# Exploring a nanobody's interface with a halobacterial output domain-containing protein

The target is a halobacterial output domain-containing protein from Pseudoalteromonas, possibly a single domain of it: MEVRFEKTSIITLESLREPVLSEVSDALYALQAAPNIEALVSVLGDDVELVDDMHFNIAIKLNYQHVAACLKVELKNNEEVIVTLNSYD

The starting binder is a nanobody, numbered sequentially along its chain: EVQLVESGGGLVQPGGSLRLSCAASGRTSGVKQVGWFRQAPGKGRELVASIIWEWATTYYPDSVEGRFTISRDNAKRMVYLQMNSLRAEDTAVYYCAASERLTTDDGYDYWGQGTQVTVSS

Here is the predicted structure of the unmutated complex.
């Protein structure tokens, strides 16, 4: 899928440190490689939370299931998404 | 040093399309982000599209949403701006810029010399 960021997500991404940065990077690669949300769920499993027909979230979990960040995803059309990256740490 | 060379500018009618190219050369391995800016006469430079190189993730301001598309060719170190549904207010000099960090509107370190886009009947 084609991935666009909300403006503030660029600064959030620049601020990330390891291991969160590597986990976000892996999620971004998975999101881009996936042709649709079903393929994404097959790769990421329960880290994907479906919100409604046009919205889902990808939880960025560290050891012990701590959620350190979230990709909030809006489907603009069948092949394009807008992503808001939130960091909780 | 990074060198940037824009091409593809020209005269086009309203509603028309144009594709700009930006060739990057030199020490490009440190470049994390490329942006297209424009500057109309008597106005400041404004960002119209950016792409984060590693993930090819993009950003567009509202003024060009749905009309402009930034893309890259990683092997050729090329960046493109596809401009559709052009309007007179899109008339400007367009600049390719590169940054060694992720940024929104400022902090671009390297700039091309620009290419003129003129939208007129």
């Amino acid at each position: 899928m084609e991935v666009r960021f909300e403006k503030t997500s660029i600064i959030t991404l620049e601020s990330l440190r390891e291991p969160v940065l590597s986990e976000v990077s892996d999620a971004l690669y998975a999101l881009q490689a996936a042709p649709n949300i079903e393929a994404l769920v097959s790769v990421l499993g329960d880290d994907v939370e479906l919100v409604d027909d046009m919205h889902f979230n990808i939880a960025i979990k560290l050891n012990y299931q701590h959620v350190a960040a979230c990709l909030k995803v809006e489907l603009k059309n069948n092949e394009e998404v807008i992503v808001t990256l939130n960091s909780y740490d | 040093e990074v060198q940037l060379v824009e091409s593809g500018g020209g005269l086009v009618q309203p509603g028309g399309s144009l594709r700009l190219s930006c060739a990057a050369s030199g020490r490009t391995s440190g470049v994390k982000q490329v942006g297209w800016f424009r500057q109309a006469p008597g106005k400041g430079r404004e960002l119209v599209a950016s792409i984060i190189w590693e993930w090819a993730t993009t950003y567009y301001p509202d003024s060009v949403e749905g009309r402009f598309t930034i893309s890259r060719d990683n092997a050729k170190r090329m960046v493109y701006l596809q401009m559709n549904s052009l309007r007179a207010e899109d008339t400007a000099v367009y600049y390719c810029a590169a940054s060694e960090r992720l940024t929104t509107d400022d902090g671009y370190d390297y700039w091309g010399q620009g290419t003129q886009v003129t939208v007129s009947s």

Every structure and outcome here comes from computational prediction, with nothing measured in a laboratory.

## Round 1: T57D/D105E

After T57D/D105E, the binder shows a large loss in predicted affinity relative to the starting design, our baseline. The binder's Thr57, in CDR2, rests against Val3 and Phe5 on a target strand, while its Asp105, in CDR3, forms a salt bridge with target Lys7. The variant has no reliable binding pose, so its contacts are unknown. Glutamate preserves the charge at 105, but aspartate at 57 would bring a charge against nonpolar groups, a plausible cost.

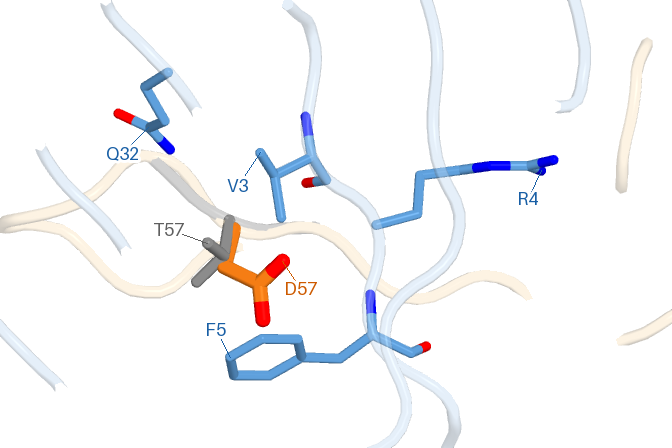
T57D is overlaid on the earlier pose, with the old side chain gray, the new one orange, and target Val3, Arg4, Phe5 and Gln32 blue. Here and below, any dashes link polar atoms that lie close in one sampled model; the description keeps to bonds found in a majority of the models.

## Round 2: W55Q/T57V/D105A

In silico, the W55Q/T57V/D105A variant's affinity falls far below the baseline. The binder's Trp55, in CDR2, lies against target Leu13, Ser25, Leu28 and Tyr29. It also hydrogen-bonds to Ser25 and, through its backbone, to Gln32. Glutamine lacks that broad ring, valine removes the hydroxyl at 57, and alanine cannot form a salt bridge. The ring seems the largest sacrifice, though no clear pose emerges to confirm this.

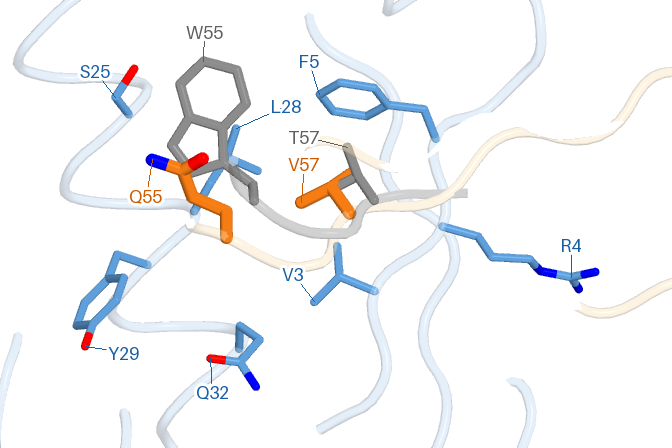
W55Q and T57V appear with target Val3, Phe5, Ser25, Leu28, Tyr29 and Gln32.

## Round 3: Y59G/T104I/D105G

For Y59G/T104I/D105G, predicted binding affinity declines sharply. On a target helix, Lys7 and Ile10 support the binder's CDR2 residue Tyr59, while Lys7 and Ile11 meet its CDR3 residue Thr104. Isoleucine adds bulk at 104, and the glycines strip away side chains and loosen both loops. Either effect could explain why the model no longer places the binder with confidence.

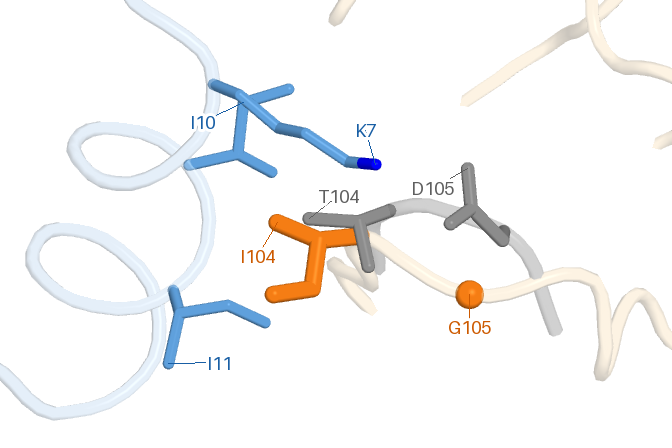
T104I and D105G are overlaid on the earlier pose beside target Lys7, Ile10 and Ile11.

## Round 4: I52P/Y59R

The modelled effect of I52P/Y59R on binding is strongly detrimental. The binder's Ile52, in CDR2, makes hydrophobic contact with target Phe5 and Ile10. Proline restricts the backbone and removes its hydrogen-bond donor, which may distort the loop. Arginine at 59, meanwhile, would put a positive charge near target Lys7. The resulting pose is too uncertain to interpret.

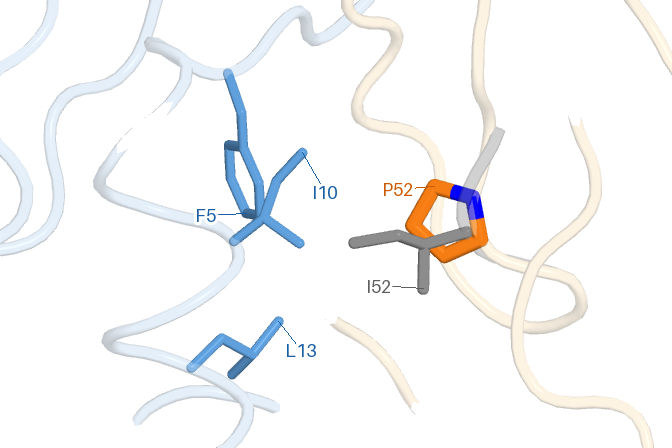
I52P is set into the earlier pose near target Phe5, Ile10 and Leu13.

## Round 5: R101L/L102S

After R101L/L102S, the binder is expected to bind much more weakly than the baseline. In CDR3, its Arg101 only grazes target Glu14, but its Leu102 sits against target Leu13 and Glu14 and makes a backbone hydrogen bond to the latter. Serine offers little nonpolar surface, and leucine at 101 removes a positive charge near the glutamate. Both may matter, although the variant yields no dependable pose.

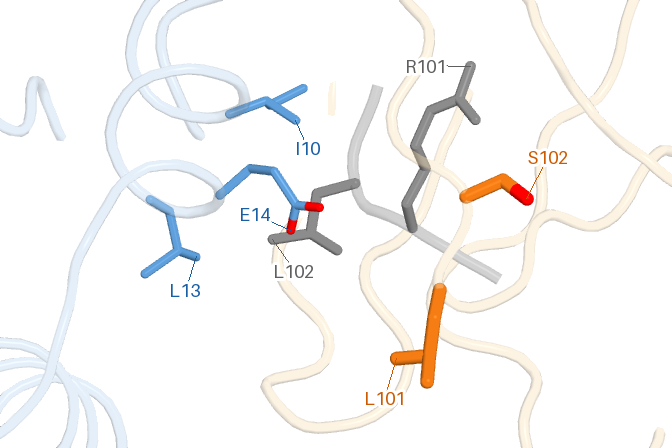
R101L and L102S are overlaid on the earlier pose with target Ile10, Leu13 and Glu14.

## Round 6: Q33L/A56K/Y59L

In silico, affinity drops steeply with Q33L/A56K/Y59L. Two of these binder positions are peripheral: Gln33 in CDR1 brushes target Ile10, and Ala56 in CDR2 brushes target Val3 and Gln32. The binding mode is now unresolved. Leucine at 59 remains hydrophobic but may not match the flat tyrosine ring against target Lys7 and Ile10, and a long lysine at 56 could crowd the edge of the interface.

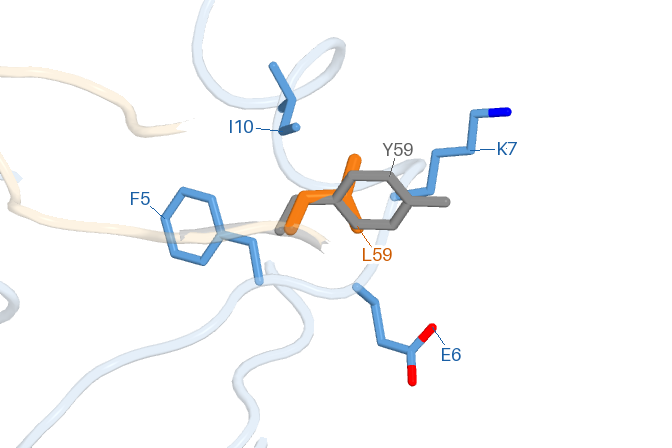
Y59L is placed on the earlier pose beside target Phe5, Glu6, Lys7 and Ile10.

## Round 7: S29D/E100Y/T104V

For S29D/E100Y/T104V, predicted affinity improves, and this variant becomes the baseline. Binder positions 29 in CDR1 and 100 in CDR3 make no lasting contact with the target before or after. Val104 meets target Lys7 and Ile11 just as threonine did. It trades a hydroxyl for a methyl at nearly the same size, which may suit the isoleucine and the lysine's hydrocarbon stem.

The binder also loses its Ile52 contact with target Ile10 and its Asp105 salt bridge to target Lys7, so that bridge appears dispensable. The contacts alone do not explain the gain, and no single replacement can take the credit.

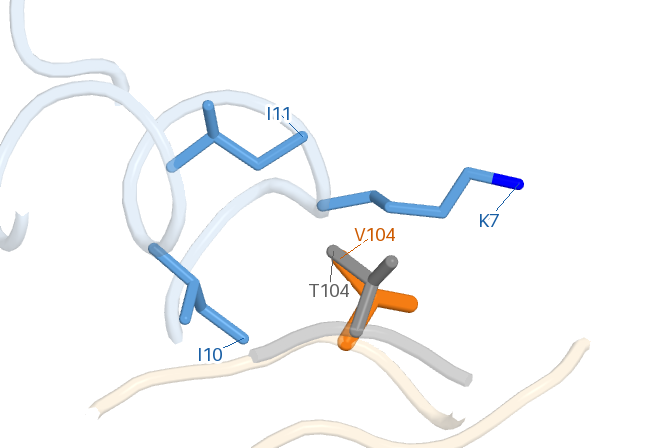
T104V is shown with target Lys7, Ile10 and Ile11.

## Round 8: L102W/T103Y/V104M

The computed effect of L102W/T103Y/V104M is a large loss of binding relative to the new baseline. The binder's Leu102 and Val104 lie along the target helix bearing Ile11, Leu13 and Glu14, with binder Thr103 just reaching target Ile10. Enlarging three consecutive residues may be more than this stretch of CDR3 can accommodate. Without a trustworthy pose, we cannot locate any clash.

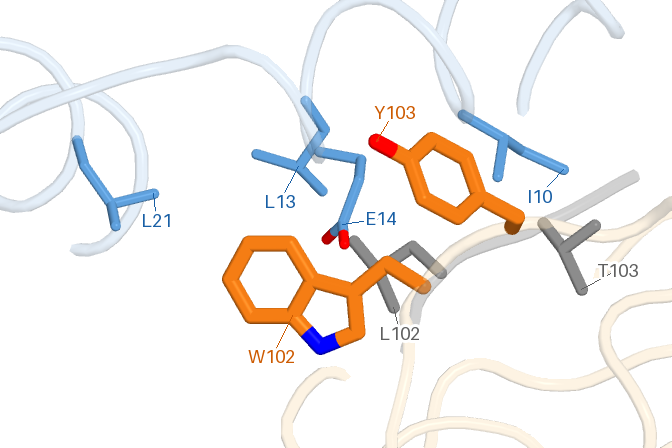
L102W and T103Y are overlaid on the earlier pose near target Ile10, Leu13, Glu14 and Leu21.

## Round 9: A56T/Y59V/L102I

After A56T/Y59V/L102I, predicted affinity is far lower than the baseline's, and the pose is uncertain. Each new residue branches at its first side-chain carbon, putting bulk close to the backbone. Valine has much less reach than binder Tyr59 toward target Lys7 and Ile10, and isoleucine may fit differently against target Leu13. Position 56, which scarcely meets the target, offers little obvious compensation.

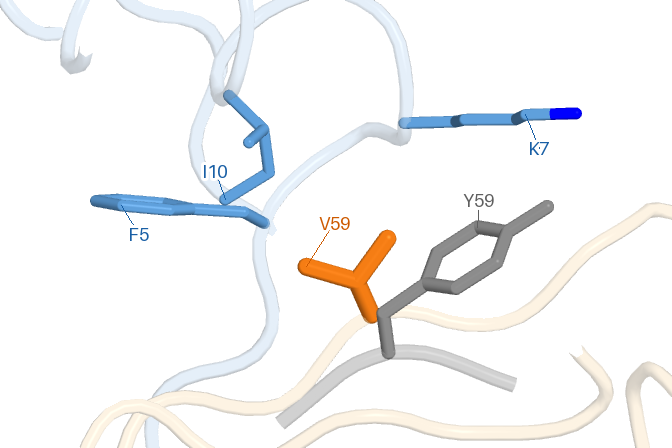
Y59V appears beside target Phe5, Lys7 and Ile10.

## Round 10: T57P/T58N/Y59D

In silico, the T57P/T58N/Y59D variant binds far less well than the baseline. The binder's Thr58 makes backbone-to-backbone hydrogen bonds with target Val3 and Phe5, as paired strands do. Proline, asparagine and aspartate all favor strand geometry less than the residues they replace, so they may undo this pairing, as well as the packing at 57 and 59. No convincing pose remains.

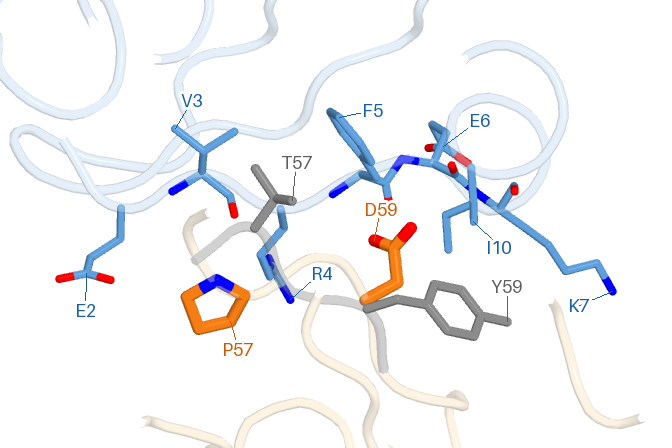
T57P and Y59D are set into the earlier pose along target Val3, Arg4, Phe5, Lys7 and Ile10.

## Round 11: R101N/L102T

For R101N/L102T, computed affinity declines greatly, and the model cannot settle on a pose. As in round 5, the binder gives up the charge of Arg101 near target Glu14 and gains a small polar residue at 102. Threonine probably covers target Leu13 less well than leucine does, but the two replacements cannot be judged separately.

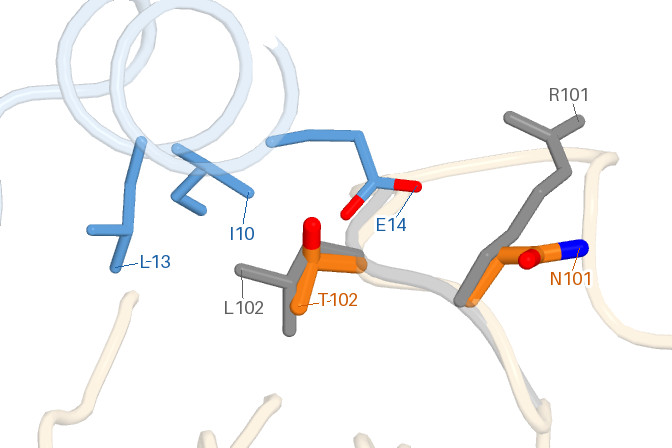
R101N and L102T are overlaid on the earlier pose beside target Ile10, Leu13 and Glu14.

## Round 12: T58D/Y59I

The predicted effect of T58D/Y59I on binding is highly unfavorable, with no well-defined pose. Binder Thr58 holds the target strand through its backbone, yet its side chain can still matter: aspartate is less inclined to an extended conformation. Isoleucine at 59 suits a strand but lacks the ring that lay against target Lys7 and Ile10.

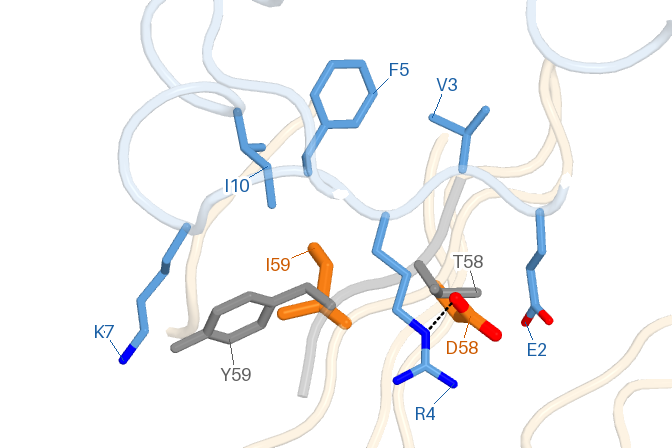
T58D and Y59I are shown with target Val3, Arg4, Phe5, Lys7 and Ile10.

## Round 13: Q33L/E54Y/T57M

After Q33L/E54Y/T57M, the binder shows a major loss in modelled affinity. Its Glu54, in CDR2, both leans on target Tyr29 and hydrogen-bonds to it. Tyrosine would replace that carboxylate with a bulky ring, while methionine may be too long for threonine's place beside target Val3 and Phe5. Leucine at 33 alters only a marginal contact. The pose is too doubtful to distinguish these effects.

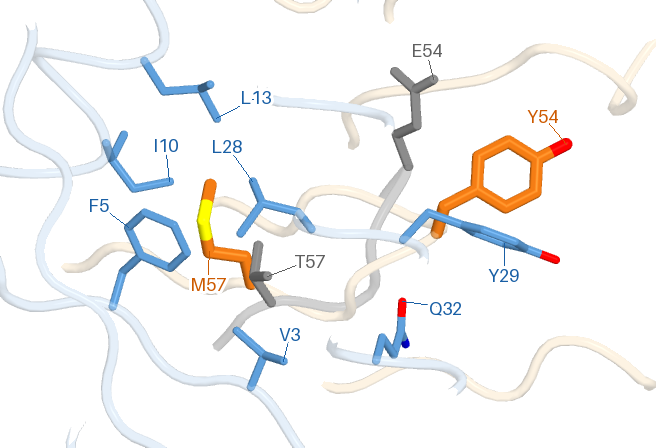
E54Y and T57M appear with target Val3, Phe5, Leu28, Tyr29 and Gln32.

## Round 14: W55K/V104A

In silico, W55K/V104A lowers affinity severely and leaves the binder's placement unclear. Lysine would bring a flexible, charged chain to the largely hydrophobic patch of target Leu13, Leu28 and Tyr29 that binder Trp55 covers. Alanine would shorten the reach of binder position 104 toward target Lys7 and Ile11. Both probably sacrifice buried nonpolar surface.

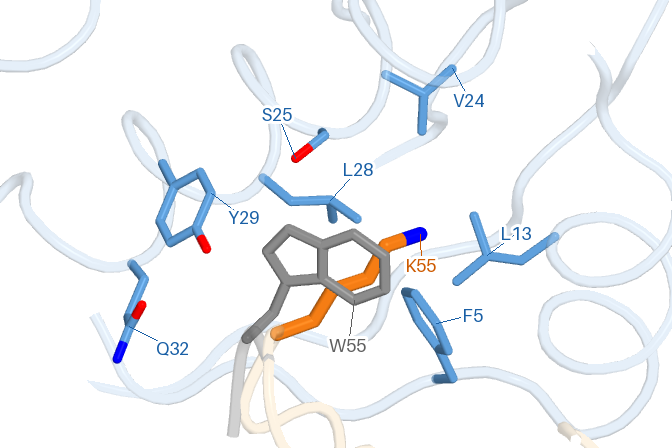
W55K is placed on the earlier pose among target Phe5, Leu13, Ser25, Leu28 and Tyr29.

## Round 15: K32G/L102V

For K32G/L102V, expected affinity falls well below the baseline, a large decline with no reliable pose. The binder's Lys32, in CDR1, makes only glancing contact with target Glu14, although its charge may still help. Valine at 102 is nonpolar but shorter than leucine, so it may fall short of target Leu13 and Glu14.

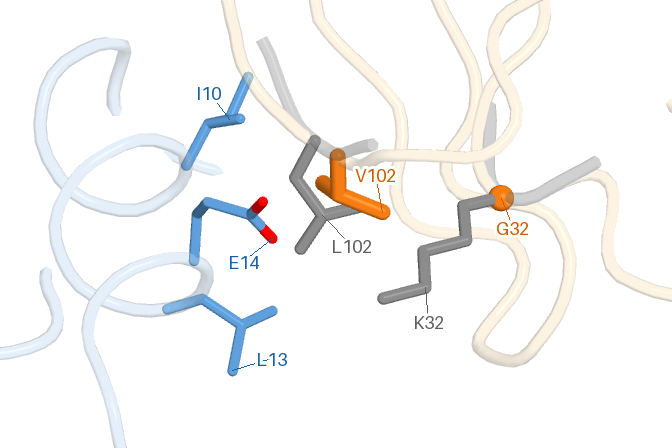
K32G and L102V are overlaid on the earlier pose near target Ile10, Leu13 and Glu14.

## Round 16: Y59K/V104P

The modelled effect of Y59K/V104P on binding is very damaging. Binder Tyr59 and Val104 both lie against target Lys7. Lysine at 59 would bring like charges together, and proline at 104 could bend CDR3 away from target Ile11. These remain inferences, since the variant finds no credible binding mode.

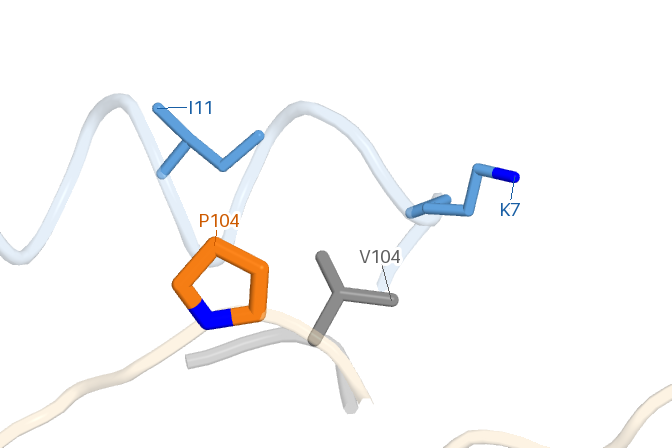
V104P is set into the earlier pose beside target Lys7 and Ile11.

## Round 17: E54I/V104P

After E54I/V104P, predicted affinity is again far below the baseline, and the pose is unresolved. Isoleucine's side chain cannot reproduce the hydrogen bond from binder Glu54 to target Tyr29. Proline at 104 has now accompanied a large loss with two different partners, which casts suspicion on it without isolating its effect.

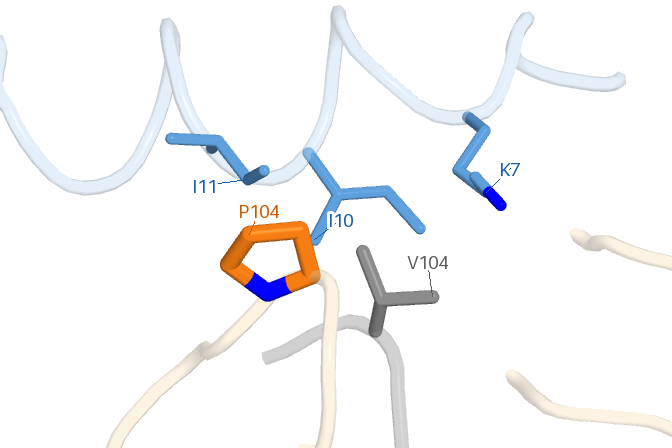
V104P is overlaid on the earlier pose with target Lys7, Ile10 and Ile11.

## Round 18: I52L/L102Y

In silico, the I52L/L102Y variant's affinity improves over the baseline, and both replacements are carried forward. Binder Leu52 keeps the contact with target Phe5. Binder Tyr102 keeps the packing against target Leu13 and Glu14, along with the backbone hydrogen bond to Glu14. Elsewhere, binder Trp55 gains a hydrogen bond to the backbone of target Ser25, and binder Thr57 now also meets target Arg4.

Leucine's different branching may let CDR2 settle more closely, and tyrosine may cover the helix better, though either could drive the gain. Tryptophan at 102 fared badly in round 8, but it is larger still and came with two other enlarged residues.

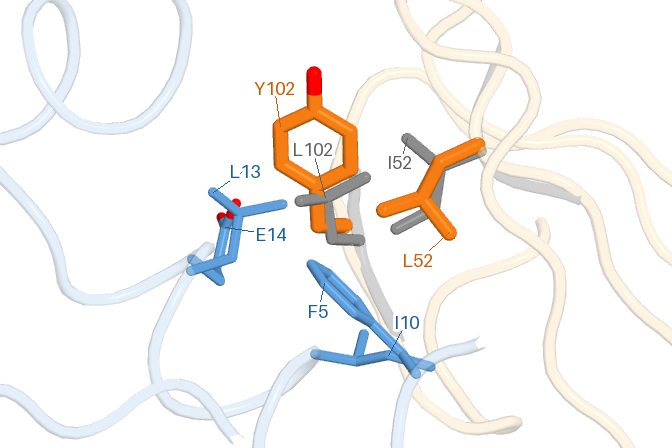
I52L and L102Y are shown with target Phe5, Ile10, Leu13 and Glu14.

## Round 19: A56S/T57S

For A56S/T57S, predicted affinity declines sharply from the new baseline. Binder Ser56 skims target Val3, as alanine did. Binder Ser57, lacking threonine's methyl, still meets target Val3 and Phe5 but loses Arg4, and binder Tyr102 loses its backbone hydrogen bond to target Glu14.

Salt bridges appear from binder Glu65 to target Arg4 and from binder Arg101 to target Glu14, yet they do not rescue the design. Close packing and backbone bonding may be worth more here, although these modest contact changes do not fully explain so large a loss.

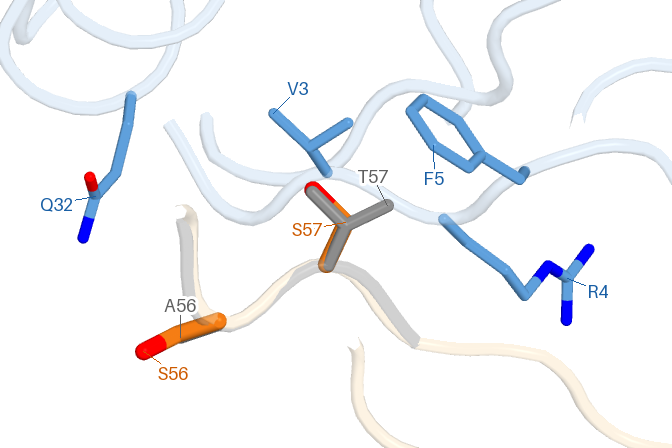
A56S and T57S appear beside target Val3, Arg4, Phe5 and Gln32.

## The resulting design

The best design is the round 18 variant, which carries S29D/I52L/E100Y/L102Y/T104V. It is predicted to bind far better than the starting nanobody, with a confidently modelled interface.

Its sequence is: EVQLVESGGGLVQPGGSLRLSCAASGRTDGVKQVGWFRQAPGKGRELVASILWEWATTYYPDSVEGRFTISRDNAKRMVYLQMNSLRAEDTAVYYCAASYRYTVDDGYDYWGQGTQVTVSS

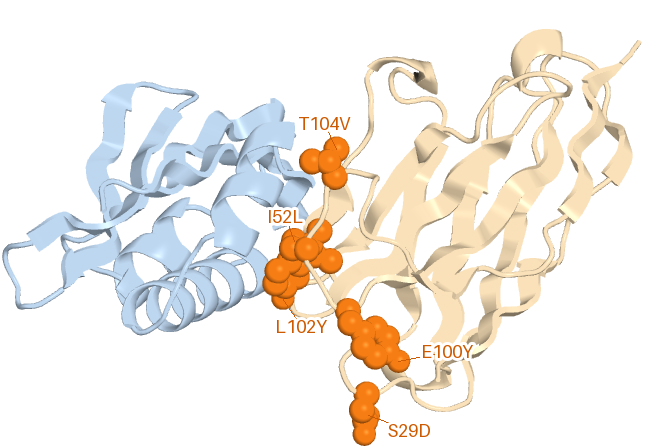
The whole final complex shows the target in pale blue, the binder in pale orange, and side chains that differ from the start as orange spheres.

## What this target wants from a binder

The predictions favor a CDR2 that pairs with the target's Val3–Phe5 strand. Binder Thr58 supplies the backbone hydrogen bonds, flanked by compact, branched Thr57, with hydrophobic Leu52 against target Phe5 and framework Tyr60 against target Arg4.

They also favor broad rings against the target's helices. Binder Trp55 covers target Leu13, Ser25, Leu28 and Tyr29 and hydrogen-bonds to Ser25, while neighboring binder Glu54 offers a hydrogen-bond acceptor to target Tyr29. Binder Tyr59 spans target Glu6, Lys7 and Ile10, and every variant that replaces it fares much worse. In CDR3, the preferred combination is tyrosine at 102, against target Leu13 and Glu14, and a small, nonpolar valine at 104, against target Lys7 and Ile11.

The predictions argue against prolines at contact positions, loss of the rings at 55 and 59, short side chains at 102, and enlarging several CDR3 residues at once. Because every round combines replacements, these preferences are inferred from groups of changes. Across them, the predictions favor preserving packing and backbone hydrogen bonds over adding salt bridges.